The target was a DUF433 domain-containing protein from Leptolyngbyaceae.

Target sequence: MQQFTRIVCDPAVMDGRPCIRGIKGTQIAVSTVLTLMAQGRKTTEIMAAYPQLEPADLTEILAYAAWHVDRIIETPVRPM

Starting nanobody, numbered sequentially along its chain: EVQLVESGGGLVQAGGSLRLSCVASGIIVSEVGLAWYRQPPGNERDWVATIVFDALNYADSVKGRFTVSRDNAKNTLYLQMNSLEPEDTATYYCWDETHRIWGQGTLVTVSS

The predicted pose of the binder on its target:
């Protein structure tokens, strides 16, 4: 099932970047959380910076990324 | 008590540069998520940039022109704005994403 109830895309919010819903007035971009994970930040550190995040938000962020990466076809740079 | 105080706004000609400061108290700027937002006259607040630990992100409209940074010794968040355009005219706010606290804002006016 490819239902992501915690992540929303609003063109008026962060240039339409996928964000975690439920953060009034401001949003947390999915890519920001993924970048923190890629930089080696532990889940406890990420949640300390964003106390409103729930463990289920982090699970959905990873599922969202996994689902989308299989549906993106990158255009290779062609050598001259 | 968490307080954020912006400064450095003013009137600047198009093409010019300006550096905004956000002095924080009650938090340590290196330990929280911080962002800059702006509110153009008669419009809603728009996201400008985010800095959380070593993760940086910029709105497409400012990428390459604006740089966010921190000075931990002064507990201050900065926004360096270069190549300013009239559409950059707005009240700029710093935002503590961790504690959900806004600063009071500093007005930037870019004339053509």
């Amino acid at each position: 099932m490819q239902q992501f109830t915690r992540i929303v895309c609003d063109p008026a919010v962060m240039d339409g970047r996928p964000c975690i819903r439920g953060i009034k007035g401001t949003q947390i971009a999915v890519s920001t959380v993924l970048t923190l994970m890629a930089q080696g930040r532990k889940t406890t550190e990420i949640m300390a910076a964003y106390p409103q995040l729930e463990p289920a938000d982090l699970t959905e962020i990873l599922a969202y990324a996994a689902w989308h990466v299989d549906r993106i076809i990158e255009t290779p740079v062609r050598p001259m | 008590e968490v307080q954020l105080v912006e400064s450095g706004g003013g009137l600047v000609q198009a093409g010019g540069s300006l550096r905004l400061s956000c002095v924080a108290s009650g938090i340590i700027v290196s330990e929280v998520g911080l962002a800059w937002y702006r509110q153009p006259p008669g419009n809603e607040r728009d996201w400008v940039a985010t800095i959380v630990f070593d993760a940086l992100n910029y709105a497409d409209s400012v990428k390459g022109r604006f740089t966010v940074s921190r000075d931990n010794a002064k507990n201050t968040l900065y926004l360096q704005m270069n190549s300013l355009e009239p559409e950059d005219t707005a009240t700029y706010y710093c935002w503590d994403e961790t504690h959900r606290i806004w600063g009071q804002g500093t007005l930037v006016t870019v004339s053509s």

All structures and binding outcomes described here came from computational prediction, not from measurement.

## Round 1: Ala59Val and Glu97Pro

The starting design, the first parent, received Ala59Val in CDR2 and Glu97Pro in CDR3. Ala59 had grazed target Asp15, while Glu97 lay against target Tyr50 and hydrogen-bonded to it. The pair was predicted to be severely damaging, and no reliable complex emerged. Proline cannot make that side-chain bond and constrains the backbone, which may have contributed.

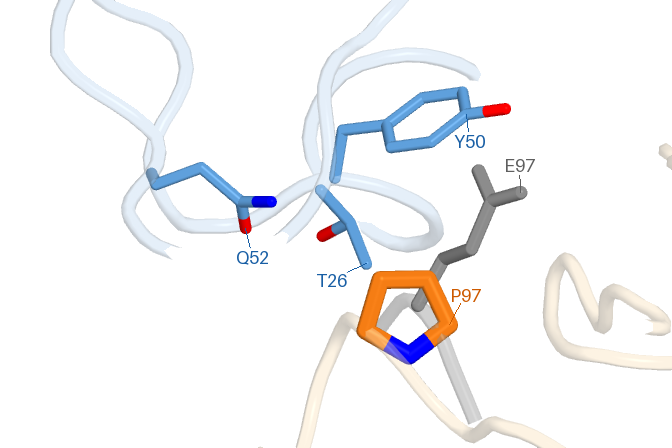
Glu97Pro overlaid on the parent's pose near target Thr26, Tyr50 and Gln52, with the old side chain gray, the new one orange and target residues blue. Dashes in these pictures mark polar contacts in a single prediction; only those that persist from model to model count as bonds in the text.

## Round 2: Val52Ile and Asp54Gly

Val52Ile and Asp54Gly both fell in CDR2. Val52 had rested on target Leu36 and Tyr50, and Asp54 had made a salt bridge with target Arg41 and a backbone hydrogen bond to target Gln39. Binding was predicted to weaken. Ile52 additionally reached target Ala49 and Gly54 kept the backbone bond, but the Arg41 bridge vanished, as did one between binder Asp60 and target Arg17. The lost charge pairs probably outweighed the added packing.

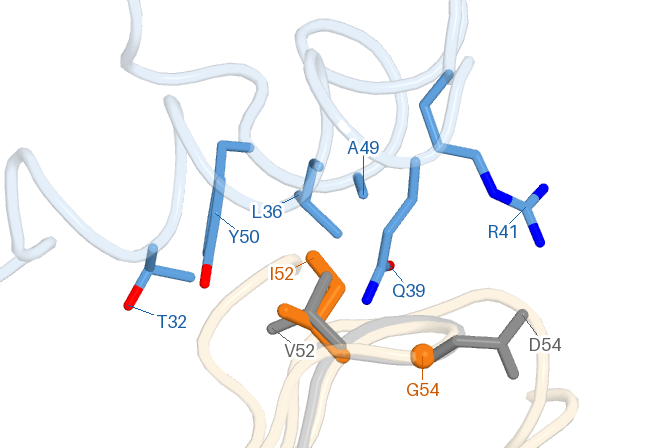
Val52Ile and Asp54Gly with target Leu36, Gln39, Arg41, Ala49 and Tyr50.

## Round 3: Ala59His

Ala59His enlarged the CDR2 residue at the edge of target Asp15. This was expected to reduce affinity. His59 pressed against Asp15 and binder Ala55 gained a backbone hydrogen bond to target Gln39, but binder Asp60 lost its backbone bond to Asp15. The ring may have made its own contact at its neighbor's expense.

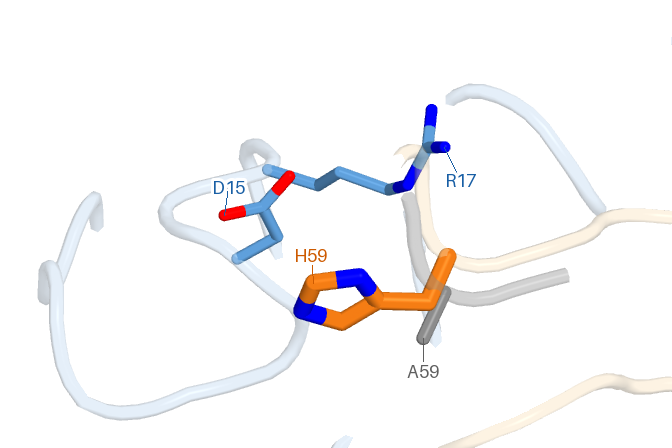
Ala59His beside target Asp15 and Arg17.

## Round 4: Trp95Thr and Thr98Ser

Trp95Thr and Thr98Ser shortened two CDR3 side chains. Trp95 had covered target Thr26, while Thr98 touched target Ala49 and Pro51 and hydrogen-bonded to the Ala49 backbone. A large loss of affinity was predicted, with no dependable binding arrangement. Both substitutions removed nonpolar surface, a plausible cause, although their effects could not be separated.

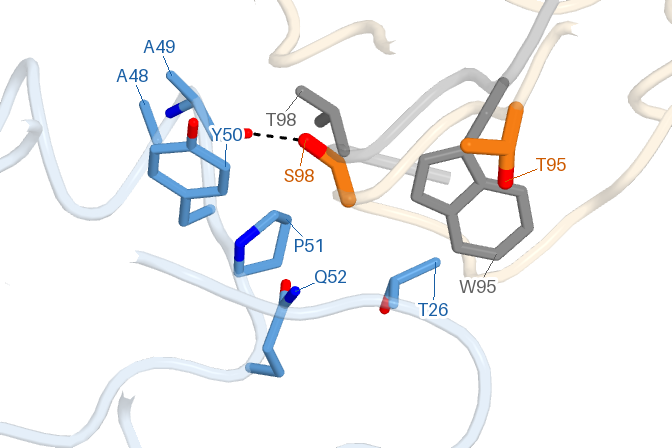
Trp95Thr and Thr98Ser with target Thr26, Ala49, Tyr50 and Pro51.

## Round 5: Thr50Gly

Thr50Gly removed a CDR2 side chain that only brushed target Met14 and Tyr50. It was predicted to be highly damaging, and the binder could not be placed with confidence. Such light contacts do not explain the size of the effect; the threonine may have helped hold CDR2 in shape.

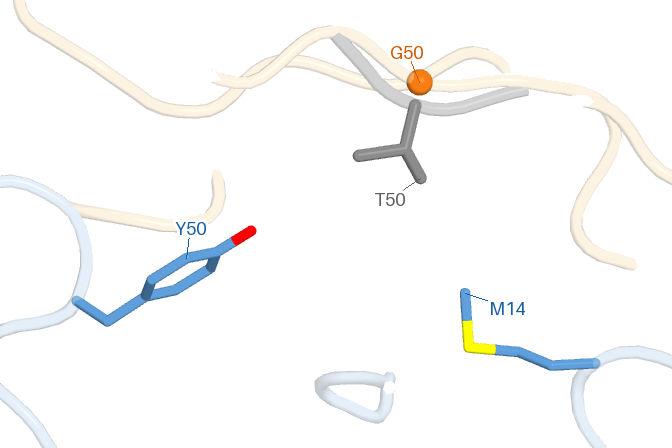
Thr50Gly overlaid on the parent's pose near target Met14 and Tyr50.

## Round 6: Gly33Leu and Asn57Gly

Gly33Leu in CDR1 accompanied Asn57Gly in CDR2. Gly33 had just reached target Ala49, and Asn57 had skimmed target Arg17, Ser31 and Thr32. Together they were expected to reduce affinity sharply. The complex was too uncertain to read, but leucine may have crowded a narrow space, and the new glycine may have loosened CDR2.

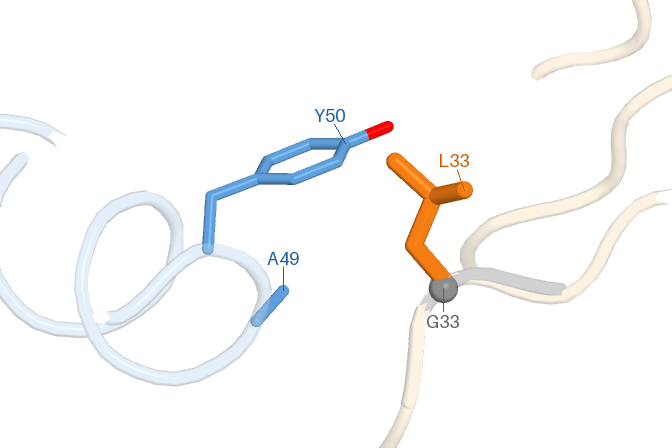
Gly33Leu overlaid on the parent's pose near target Ala49 and Tyr50.

## Round 7: Ala55Gly and Glu97Arg

Ala55Gly removed a CDR2 methyl group that sat against Thr35 and Leu36 of a target helix, and Glu97Arg reversed the charge of the residue bonded to target Tyr50. The combination was predicted to weaken binding greatly, leaving no trustworthy model. Either the lost helix contact or the longer, positive side chain could have been responsible.

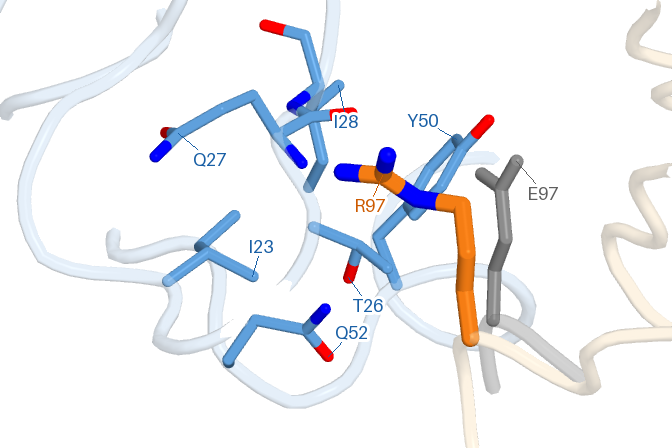
Glu97Arg overlaid on the parent's pose near target Thr26, Gln27, Ile28 and Tyr50.

## Round 8: Phe53Arg and Arg100Tyr

Phe53Arg was paired with Arg100Tyr. In CDR2, Phe53 had nestled among target Leu36, Arg41 and Ala49, whereas Arg100 in CDR3 had no consistent partner. Predicted affinity fell steeply, and the binder's position became uncertain. Arginine at 53 was the likelier cause, since it would replace an aromatic ring with a positive charge beside target Arg41.

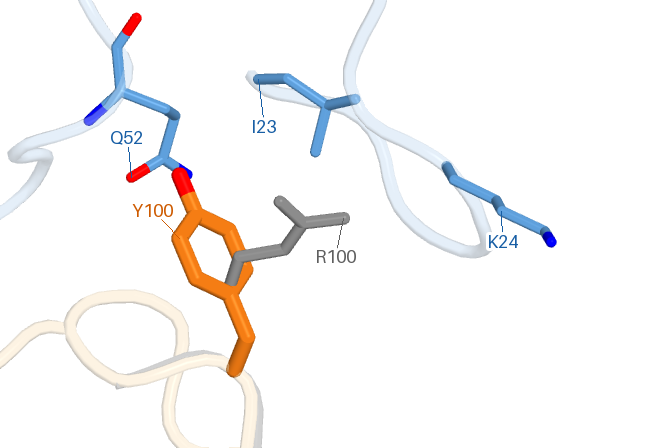
Arg100Tyr overlaid on the parent's pose near target Ile23, Lys24 and Gln52.

## Round 9: Ala55Asp and Arg100Lys

Ala55Asp introduced a charge where alanine had met target Thr35 and Leu36, while Arg100Lys conserved one at a position without a lasting contact. The pair was predicted to be very damaging and gave no credible complex. Shielding a carboxylate from water against leucine is costly, so suspicion fell mainly on Asp55.

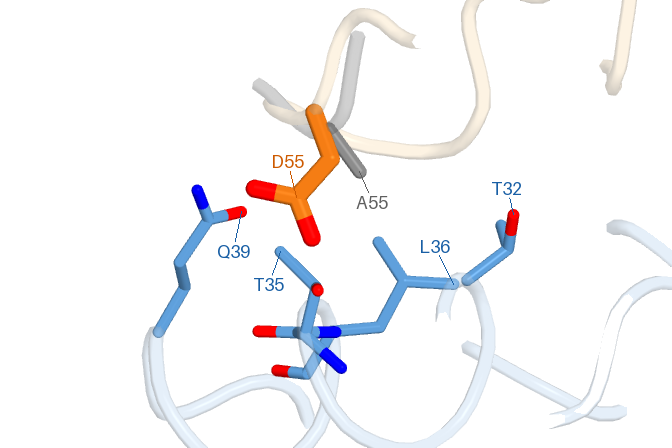
Ala55Asp overlaid on the parent's pose near target Thr32, Thr35, Leu36 and Gln39.

## Round 10: Val52Ser and Arg100Met

Val52Ser made the residue against target Leu36 and Tyr50 smaller and polar, and Arg100Met neutralized the unpartnered CDR3 arginine. Binding was expected to weaken greatly, with no settled orientation. Serine would cover that hydrophobic patch poorly. However, every variant altering binder Arg100 had fared badly, so a role for that residue could not be excluded.

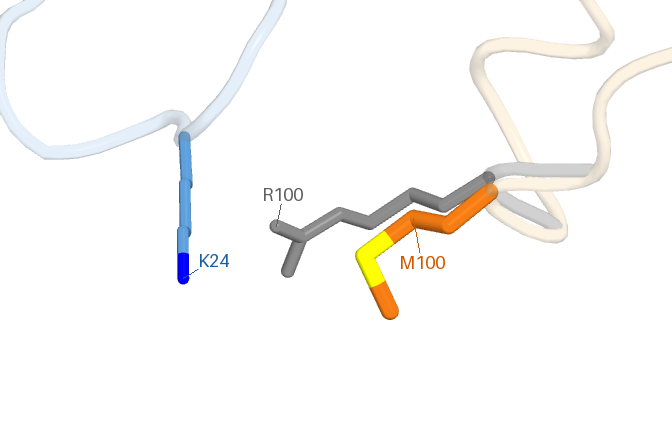
Arg100Met overlaid on the parent's pose near target Lys24.

## Round 11: Glu97Met

Glu97Met alone exchanged the carboxylate bonded to target Tyr50 for a thioether. It was predicted to be strongly damaging, and the modelled complex was unreliable. Methionine offers similar reach but hydrogen-bonds poorly, suggesting that this position needed a polar tip.

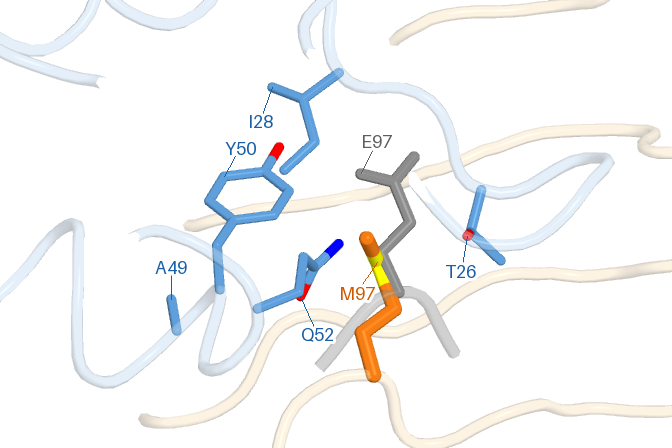
Glu97Met with target Thr26, Ile28, Ala49 and Tyr50.

## Round 12: Gly33Ala and Ala55Asp

Gly33Ala added a methyl group near target Ala49, and Ala55Asp again changed the residue facing target Thr35 and Leu36. The variant was expected to reduce affinity drastically and had no well-defined placement. Asp55 was shared with round 9, which pointed toward the charge against the helix and left the effect of Ala33 unresolved.

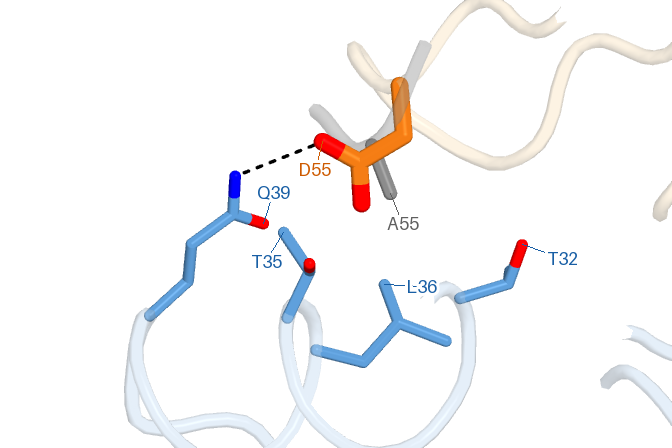
Ala55Asp with target Thr32, Thr35, Leu36 and Gln39.

## Round 13: Asp54Gln and Glu97Tyr

Asp54Gln and Glu97Tyr replaced the acids that had engaged target Arg41 and Tyr50, respectively. Much weaker binding was predicted, without a convincing complex. Glutamine cannot form a salt bridge, and a rigid tyrosine ring may not have fitted the space used by glutamate; either could have mattered.

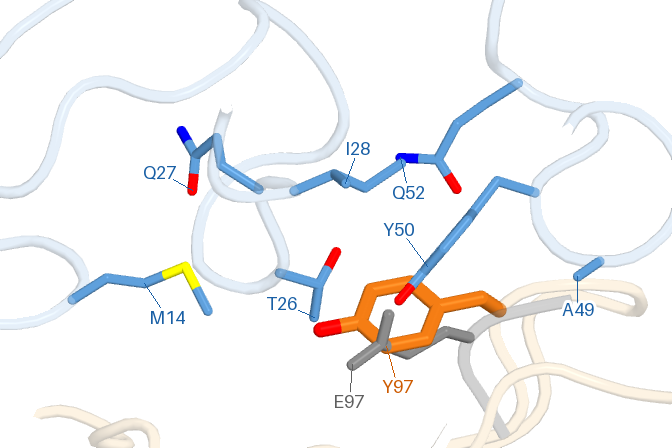
Glu97Tyr with target Thr26, Gln27, Ile28 and Tyr50.

## Round 14: Gly33Leu

Gly33Leu, now on its own, placed a branched side chain where glycine had grazed target Ala49. The substitution was predicted to be severely damaging, and the binder's placement was again doubtful. Leucine was probably too bulky here, and was enough to account for round 6 without Asn57Gly.

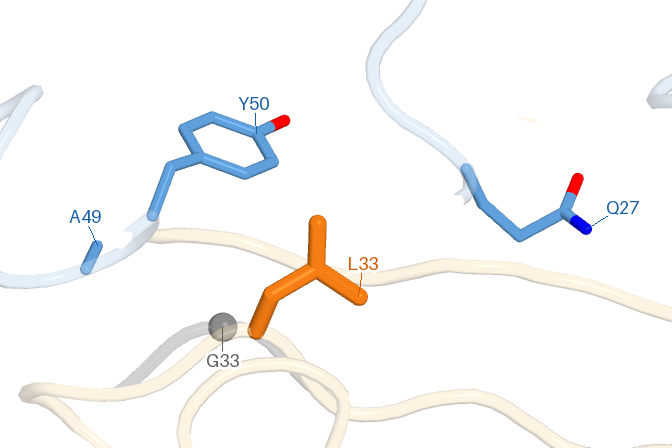
Gly33Leu with target Gln27, Ala49 and Tyr50.

## Round 15: Asn57Asp and Glu97Gln

Asn57Asp and Glu97Gln changed charge while preserving shape. Asn57 had lightly touched target Arg17, Ser31 and Thr32, and Glu97 had bonded to target Tyr50. The pair was predicted to be advantageous, and this design became the parent.

Asp57 formed a salt bridge with Arg17, while binder Asp60 lost its own. Gln97 gave up the Tyr50 hydrogen bond but lay against that ring and target Thr26, and bonded to the backbone of target Gln27. Elsewhere, binder Phe53 reached target Glu45, and framework Tyr37 and Trp102 parted from Thr26. Both the new charge pair and an amide able to donate hydrogen bonds may have helped, but neither substitution was tested alone.

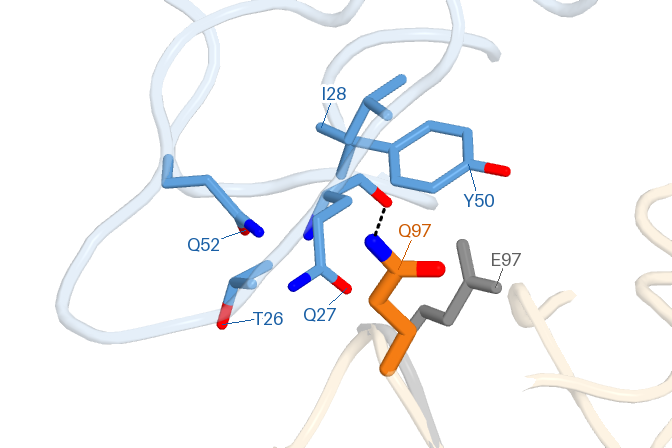
Glu97Gln with target Thr26, Gln27, Ile28 and Tyr50.

## Round 16: Thr50Ile and Phe53Tyr

Thr50Ile and Phe53Tyr were made in the new parent. Thr50 had brushed target Met14 and Tyr50, and Phe53 had contacted target Leu36, Arg41, Glu45 and Ala49. The substitutions were expected to reduce affinity. Tyr53 kept those contacts and added a hydrogen bond to the Glu45 backbone, while Ile50 grazed only Tyr50. The contacts offered little explanation, though round 5 had also suggested that binder position 50 was sensitive.

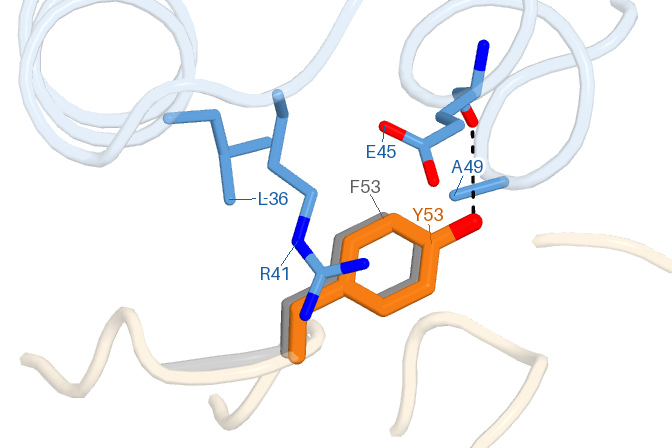
Phe53Tyr with target Leu36, Arg41, Glu45 and Ala49.

## Round 17: Gly33Ala

Gly33Ala was made alone in the parent carrying Asp57 and Gln97, where glycine still only skimmed target Ala49. It was predicted to strengthen binding greatly and was carried forward. Ala33 settled against target Tyr50, its methyl group apparently filling a gap too small for leucine. This further implicated Asp55 in round 12, although the parent had differed.

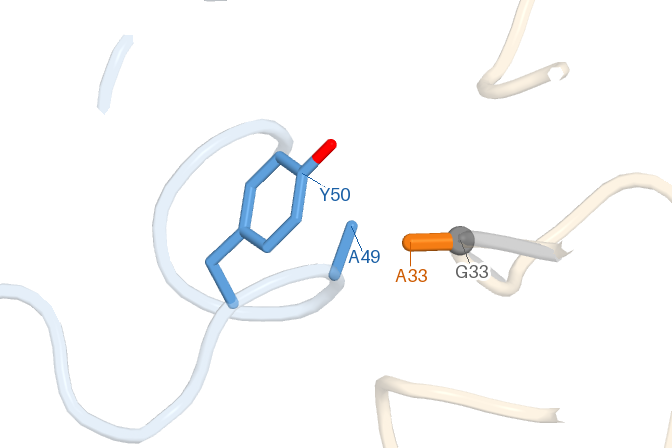
Gly33Ala with target Ala49 and Tyr50.

## Round 18: Asp57Tyr

Asp57Tyr replaced the CDR2 acid paired with target Arg17. It was predicted to be highly damaging, and the parent was retained. Tyr57 lay against target Ser31 and Thr32 and hydrogen-bonded to Thr35 and the Ser31 backbone. However, the salt bridge was gone, and binder Ala55 lost contact with target Thr35 and Leu36. The ring seemed to have displaced its neighbor from the helix, at a cost its new bonds did not repay.

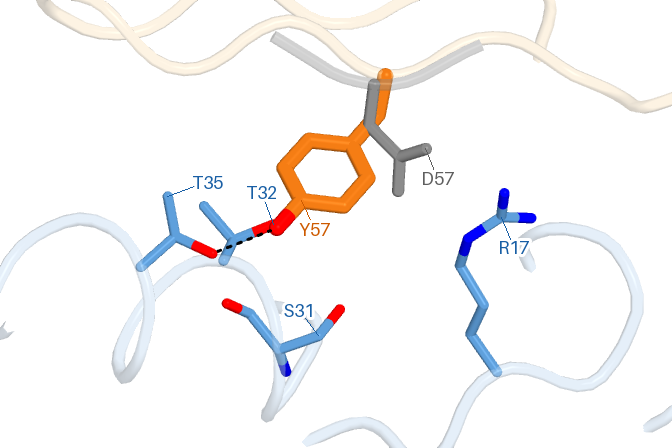
Asp57Tyr with target Arg17, Ser31, Thr32 and Thr35.

## The resulting design

The best design came from round 17 and carried Gly33Ala, Asn57Asp and Glu97Gln. Its interface was modelled with confidence, and it was predicted to bind far more strongly than the starting nanobody.

Final sequence: EVQLVESGGGLVQAGGSLRLSCVASGIIVSEVALAWYRQPPGNERDWVATIVFDALDYADSVKGRFTVSRDNAKNTLYLQMNSLEPEDTATYYCWDQTHRIWGQGTLVTVSS

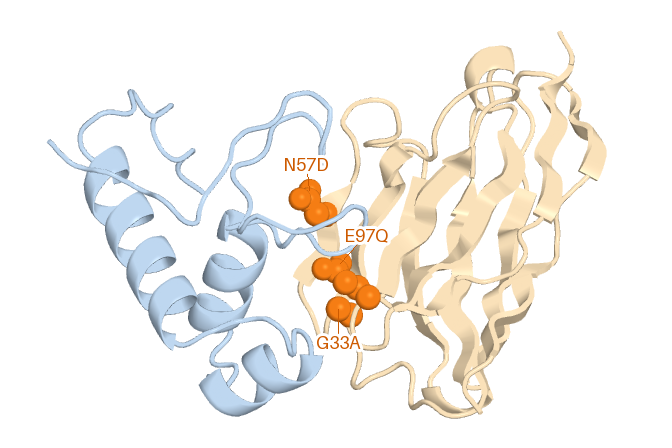
The whole final complex, with the target pale blue, the binder pale orange and side chains differing from the start shown as orange spheres.

The predictions favored close, mostly nonpolar coverage of target Thr35, Leu36, Ala49 and Tyr50. The binder supplied this with alanine at 33 and 55, valine at 52 and an aromatic ring at 53. Acids at binder positions 54 and 57 complemented target Arg41 and Arg17, while framework Trp47 covered target Met14 and Arg17, and Glu44 paired with target Lys24.

In CDR3, the favored design used polar groups to engage the target's backbone: Trp95 bonded to Gly25, Gln97 to Thr26 and Gln27, and Thr98 to Ala49. Binder Arg100 also rested on target Thr26.

Single substitutions argued against leucine at binder position 33, glycine at 50, tyrosine at 57, histidine at 59 and methionine at 97. Paired ones suggested, less firmly, avoiding charge at 55, a positive residue at 53, a small polar residue at 52 and loss of the acid at 54. Overall, the predictions favored small adjustments of volume and charge that preserved neighboring contacts.